Q: What surface of the target does the binder cover?

A: The target is RNA 3'-terminal-phosphate cyclase (ATP) from Pseudomonadota, possibly just one domain of it. The binder, an antibody Fv, covers an exposed helix, a lysine- and arginine-rich loop, and a glycine-rich loop leading into another helix. All structures and outcomes here are model predictions, so experiments could show something different.

Q: The target sequence is MTTIANKPTTIIDGSKGEGGGQVLRTALSLSMLLNQPIEIKNIRAGRKKPGLKRQHLTCVLAAQQICDAQVTGAELDSQNITFVPDQVQAGEYEFKIGTAGSTVLVCQTILLPLALSGKASKVVPIMACHLL

The starting design is VH: EVQLVESGGGLVQPGGSLRLSCATSGFTVDDEWMSWVRQAPGKGLVWIGEVYAIGNYKNYTPSLKDQFTISRDNAKNTLYLQMNSLRAEDTAVYYCTRDYIYYPYEDYVLFDYWGQGTLVTVSS VL: DIQMTQSPSSLSASVGDRVTITCRASQDIELNLNWYQQKPGKAPKLLIYYTNNLESGVPSRFSGSGSGTDFTFTISSLQPEDIATYYCQQVFSSHLTFGQGTKLEIK

How are residues named?

A: Numbering is sequential along each chain, with no antibody scheme. Binder residues carry VH or VL, and the rest belong to the target. Each variant is built on the running best, initially the starting design, and compared with it.

Q: Does the VH Y100T variant lose or gain affinity?

A: Neither, by prediction. In CDR-H3, the tyrosine lies against G98, T99 and A100 and hydrogen-bonds to the G98 backbone. Threonine makes no lasting contact, which suggests those interactions contribute little here. The starting design stays.

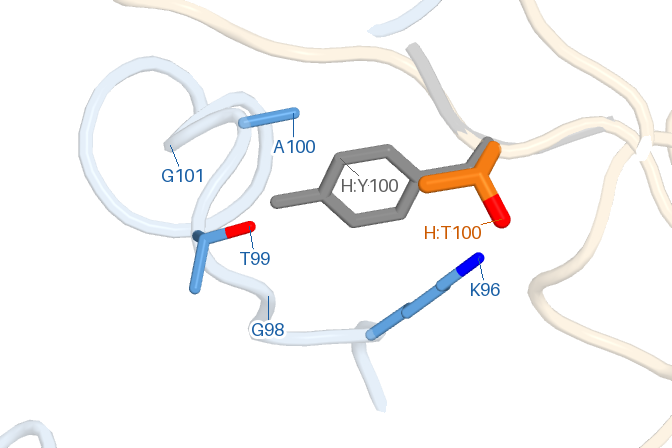
VH Y100T near target G98, T99 and A100, with the old side chain gray, the new one orange and target residues blue. Only one of the repeated predictions is pictured each time, with dashes for its possible hydrogen bonds; the text counts only contacts that most of the models share.

Q: Does the VH I101L variant bind less or more avidly?

A: More avidly, the model predicts, and it becomes the running best. Isoleucine touches R54 and makes backbone hydrogen bonds with A100 and G101. Leucine gives up those bonds but reaches both R54 and Q55, and the backbones of VH Y105 and VH E106 now bond to Q55. Moving the branch farther from the backbone may seat CDR-H3 better against this helix. VH E32 loses its salt bridge to K96, while VH R98 escapes that lysine's like charge.

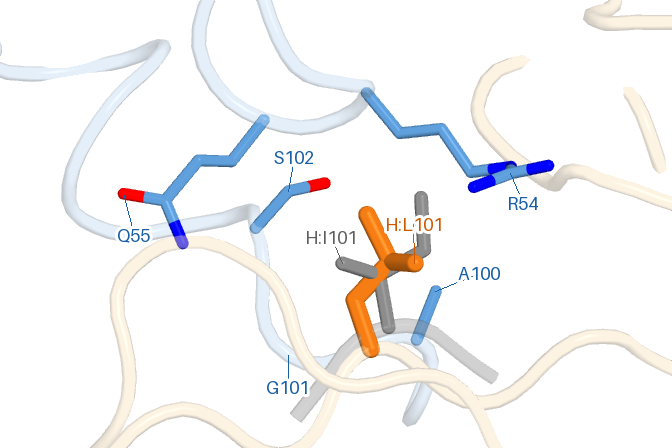
VH I101L beside target R54, Q55, A100 and G101.

Q: Could VH Y103L weaken the interaction?

A: Unlikely; predicted binding stays similar. Leucine keeps the tyrosine's contacts with G101 and L105 but loses V104, so the ring seems dispensable. VH D107 gains a salt bridge to R44 as VL E30 loses one to K48. The edit is not kept.

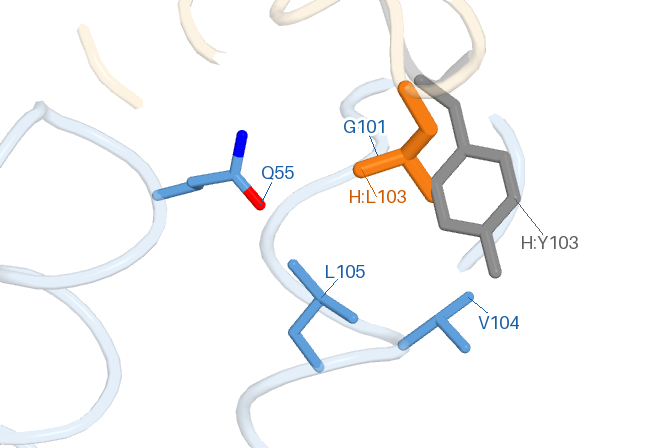
VH Y103L beside target G101, V104 and L105.

Q: Verdict on VH E32Y?

A: Strongly detrimental in the prediction, so it is dropped. This CDR-H1 glutamate only grazes G98 and T99, whereas tyrosine rests against both. Elsewhere, VH I54 loses Q65. The ring may disturb how the neighbouring loops sit, but the contacts do not explain so large a loss.

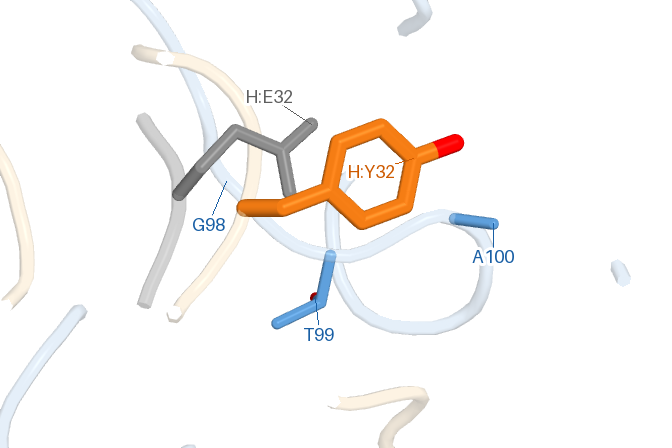
VH E32Y beside target G98, T99 and A100.

Q: Would VH Y102P+Y103L make a stronger or a weaker candidate?

A: Stronger, by prediction, and both edits join the running best. Neither tyrosine nor proline at VH 102 holds a target contact, and VH L103 keeps only G101. VH D107 gains R44 and K49, while salt bridges from VH E106 to R47 and VL E30 to K48 disappear. Since VH Y103L alone was neutral, proline probably matters, alone or with the leucine, perhaps by stiffening CDR-H3 in a useful shape.

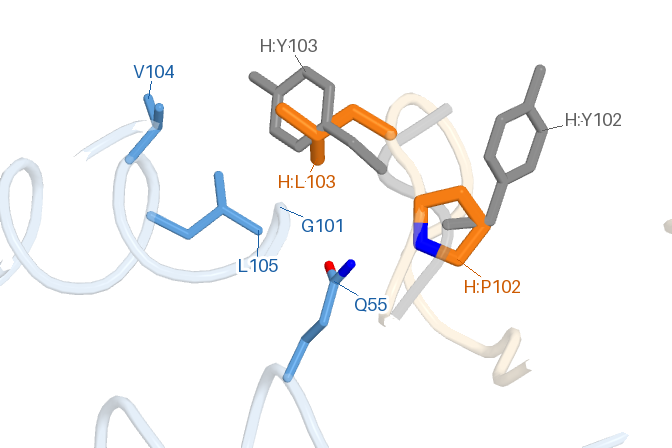
VH Y102P+Y103L near target Q55, G101, V104 and L105.

Q: Does VH E32Y+Y52D lose or gain affinity?

A: It loses predicted affinity and is set aside. VH 32 trades a hydrogen bond to T99 for ring contact with A100. In CDR-H2, the tyrosine at VH 52 covers T58 and L61, while aspartate touches only L61, putting a charge beside a nonpolar side chain. VH E32Y already fared badly alone, so the aspartate's share is unclear.

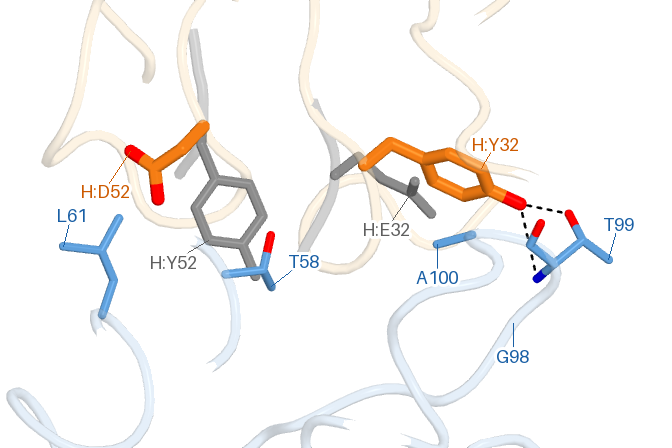
VH E32Y+Y52D near target T58, L61, T99 and A100.

Q: Does VH D31Y+L101V bind less or more avidly?

A: Far less avidly, the model predicts, so neither edit stays. The aspartate only brushes F95, K96 and T99, while tyrosine settles against F95. Valine loses the leucine's hold on R54 and Q55, and VH W33 and VH E50 also stop packing against R54. A short side chain branched near the backbone may fit poorly at VH 101, though this pair cannot separate the two effects.

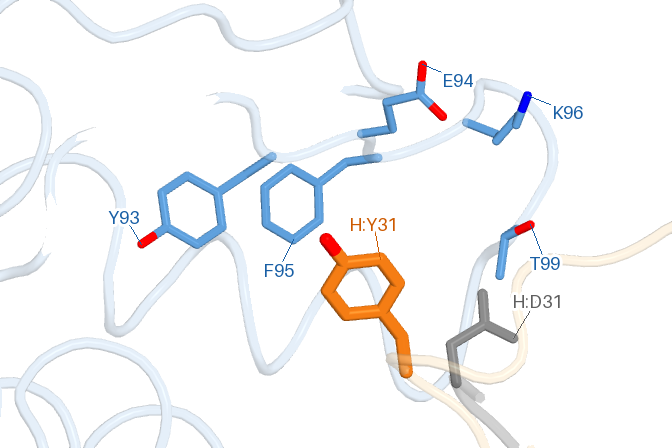
VH D31Y near target E94, F95, K96 and T99.

Q: Could VH D107M with VL F92N weaken the interaction?

A: Yes, predicted binding weakens, and the pair is dropped. Methionine still lies against K49 and K53 but lacks the aspartate's salt bridges to R44 and K49 and its backbone bond to K49. In CDR-L3, asparagine keeps the phenylalanine's contact with K49 but loses K48. Removing an acid from this basic patch is a plausible cause, as is removing the ring.

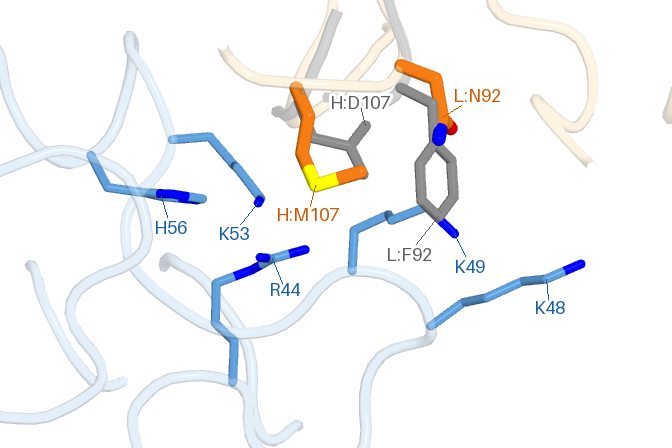
VH D107M and VL F92N near target R44, K48, K49 and K53.

Q: Verdict on VL N32D?

A: Neutral in the prediction, and not kept. This CDR-L1 asparagine touches K49 and hydrogen-bonds to it, while aspartate forms a salt bridge. Exchanging one polar interaction for another may gain little, especially as VH D107 already pairs with that lysine.

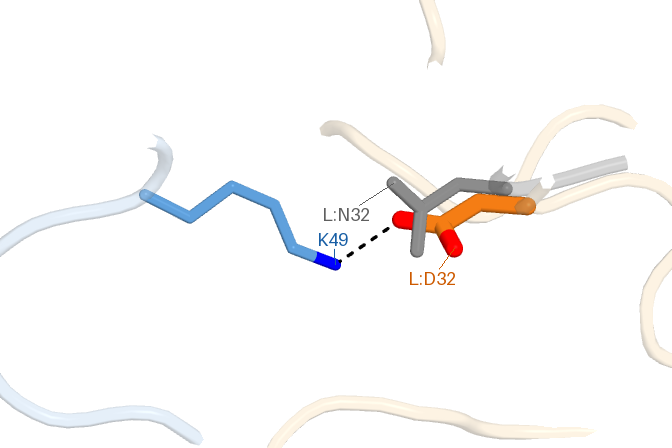
VL N32D beside target K49.

Q: Would VH W33T make a stronger or a weaker candidate?

A: Much weaker, by prediction, so tryptophan stays. Its broad ring rests on R54 and L57, and threonine holds neither. The binder shifts, with VH Y52 moving from T58 onto those residues and VH E50 losing its packing against R54. The tryptophan appears to anchor the binder on this helix.

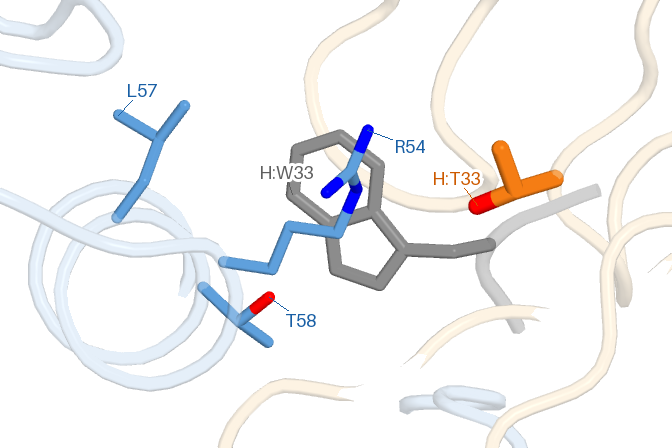
VH W33T beside target R54, L57 and T58.

Q: Does VH Y52I lose or gain affinity?

A: It gains predicted affinity and becomes the running best. Tyrosine touches T58 and L61, while isoleucine touches only T58, with no gains elsewhere. A compact nonpolar side chain may fit more comfortably against the helix, but the contacts alone do not explain the improvement.

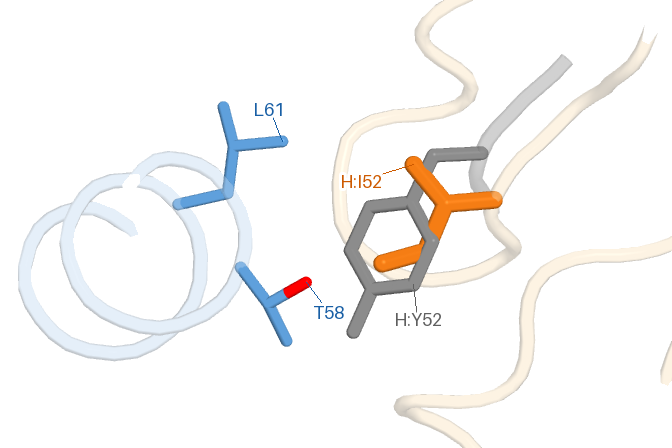
VH Y52I beside target T58 and L61.

Q: Does VH D31N bind less or more avidly?

A: About equally, the model predicts, so it is not adopted. Aspartate rests against T103, whereas asparagine hydrogen-bonds to it and touches F95. VH E32 also gains a bond to T99. The negative charge seems unnecessary here, and the new bonds bring no evident benefit.

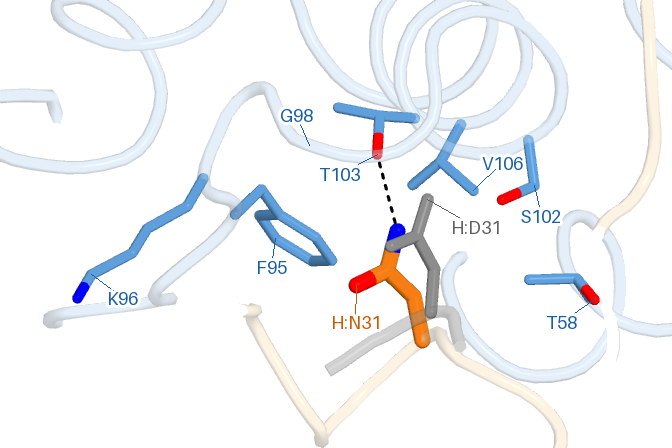
VH D31N near target F95, K96 and T103.

Q: Could VH A53S weaken the interaction?

A: Unlikely; predicted binding stays similar, and alanine remains. Neither side chain at this CDR-H2 position holds a target contact, so the hydroxyl has no partner across the interface. Farther away, VH E106 swaps R44 for R25 and VH Y105 loses its bond to Q55, with no apparent net effect.

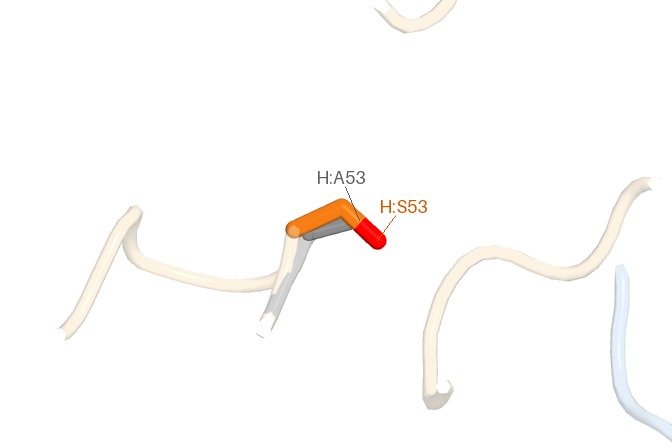
VH A53S, with no target residue close enough to be drawn.

Q: Verdict on VL N32D, now that the running best carries VH I52?

A: Neutral again in the prediction, and again left out. Here asparagine hardly reaches K49, while aspartate forms a salt bridge, and VH D31 loses contact with T103. A further charge pair with this lysine appears to add little on either background.

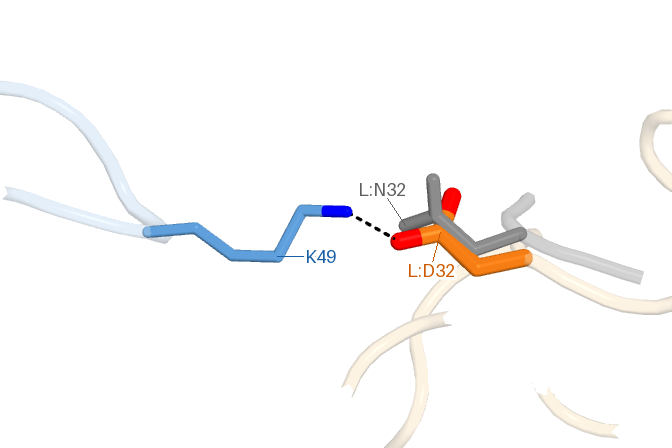
VL N32D and target K49 on the VH I52 background.

Q: Would VH D107E make a stronger or a weaker candidate?

A: Neither; it is predicted to be equivalent, so aspartate stays. Glutamate keeps the salt bridge to R44, the backbone bond to K49 and the packing against K49 and K53, but loses the K49 salt bridge. Either acid seems to suit this patch, perhaps because its long basic side chains can adjust.

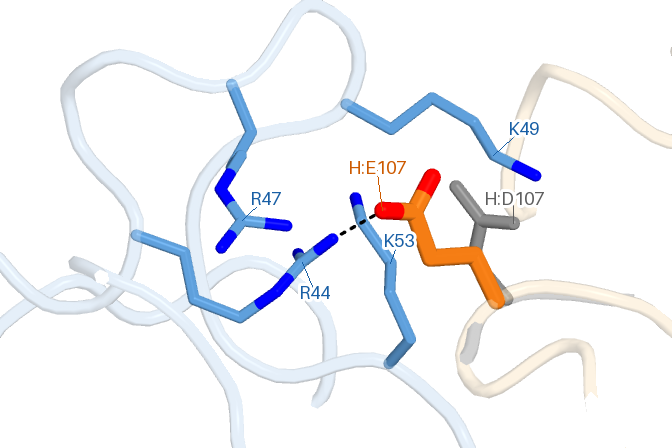
VH D107E among target R44, R47, K49 and K53.

Q: Does VH Y57E lose or gain affinity?

A: It loses a great deal of predicted affinity and is dropped. This CDR-H2 tyrosine lies against L57, E75 and L76 and hydrogen-bonds to the L76 backbone. Glutamate touches L57 and L61 but loses the loop holding E75 and L76. A charged side chain is probably a poor substitute among leucines, particularly near another glutamate.

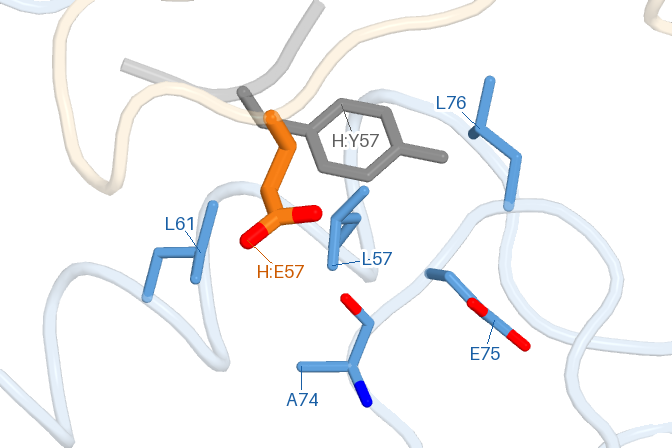
VH Y57E near target L57, L61, E75 and L76.

Q: Does VL E30I bind less or more avidly?

A: Equally avidly, by prediction, and it is not kept. Both side chains rest against K48 in this CDR-L1 position. The glutamate makes no salt bridge in the running best, which may be why removing its charge costs nothing evident.

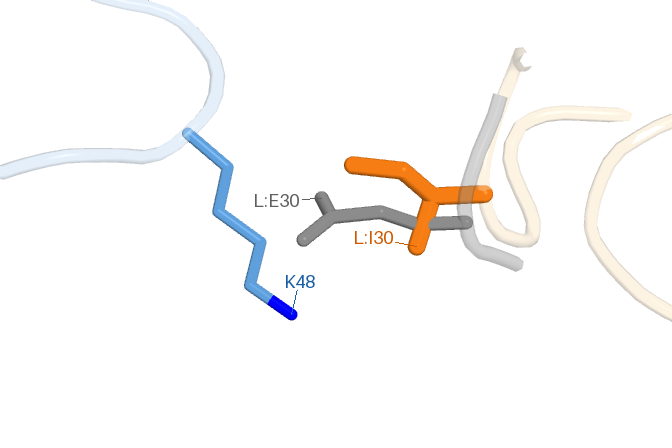
VL E30I beside target K48.

Q: Which design is best overall?

A: The one carrying VH Y52I+I101L+Y102P+Y103L, with VL unchanged. Its predicted binding is far better than the starting design's, and its interface is modelled with confidence.

Its sequence is VH: EVQLVESGGGLVQPGGSLRLSCATSGFTVDDEWMSWVRQAPGKGLVWIGEVIAIGNYKNYTPSLKDQFTISRDNAKNTLYLQMNSLRAEDTAVYYCTRDYLPLPYEDYVLFDYWGQGTLVTVSS VL: DIQMTQSPSSLSASVGDRVTITCRASQDIELNLNWYQQKPGKAPKLLIYYTNNLESGVPSRFSGSGSGTDFTFTISSLQPEDIATYYCQQVFSSHLTFGQGTKLEIK

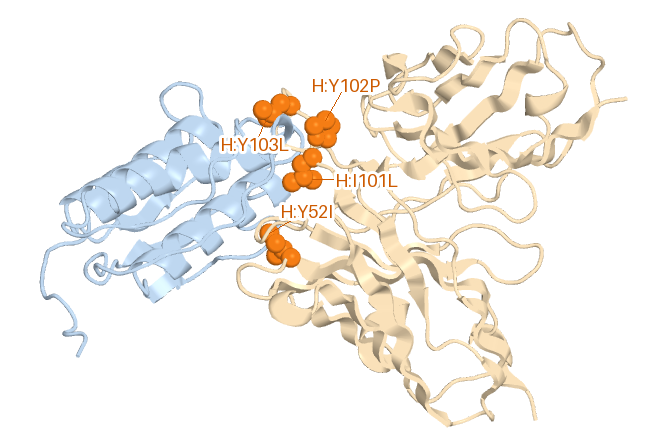
The final complex, with the target pale blue, the binder pale orange and side chains that differ from the start as orange spheres.

Q: What does this target want from a binder?

A: The predictions favor close cover of the helix around R54. That means tryptophan at VH 33 over R54 and L57, leucine at VH 101 against R54 and Q55, compact isoleucine at VH 52 on T58, and tyrosine at VH 57 reaching L76. They also favor proline at VH 102 together with leucine at VH 103, possibly for loop shape.

Acids meet the basic residues in the final model. VH E50 pairs with R54 and VH E106 with R44 and R47, though neither was varied, and either acid serves at VH 107. Extra negative charge at VL 32 brings no predicted gain, while VH 31, VH 53, VH 100 and VL 30 tolerate the single edits tried.

The predictions argue against shrinking VH W33, putting an acid at VH 57 or placing tyrosine at VH 32. Less certainly, because these edits came in pairs, they disfavor valine at VH 101 and removing the acid at VH 107.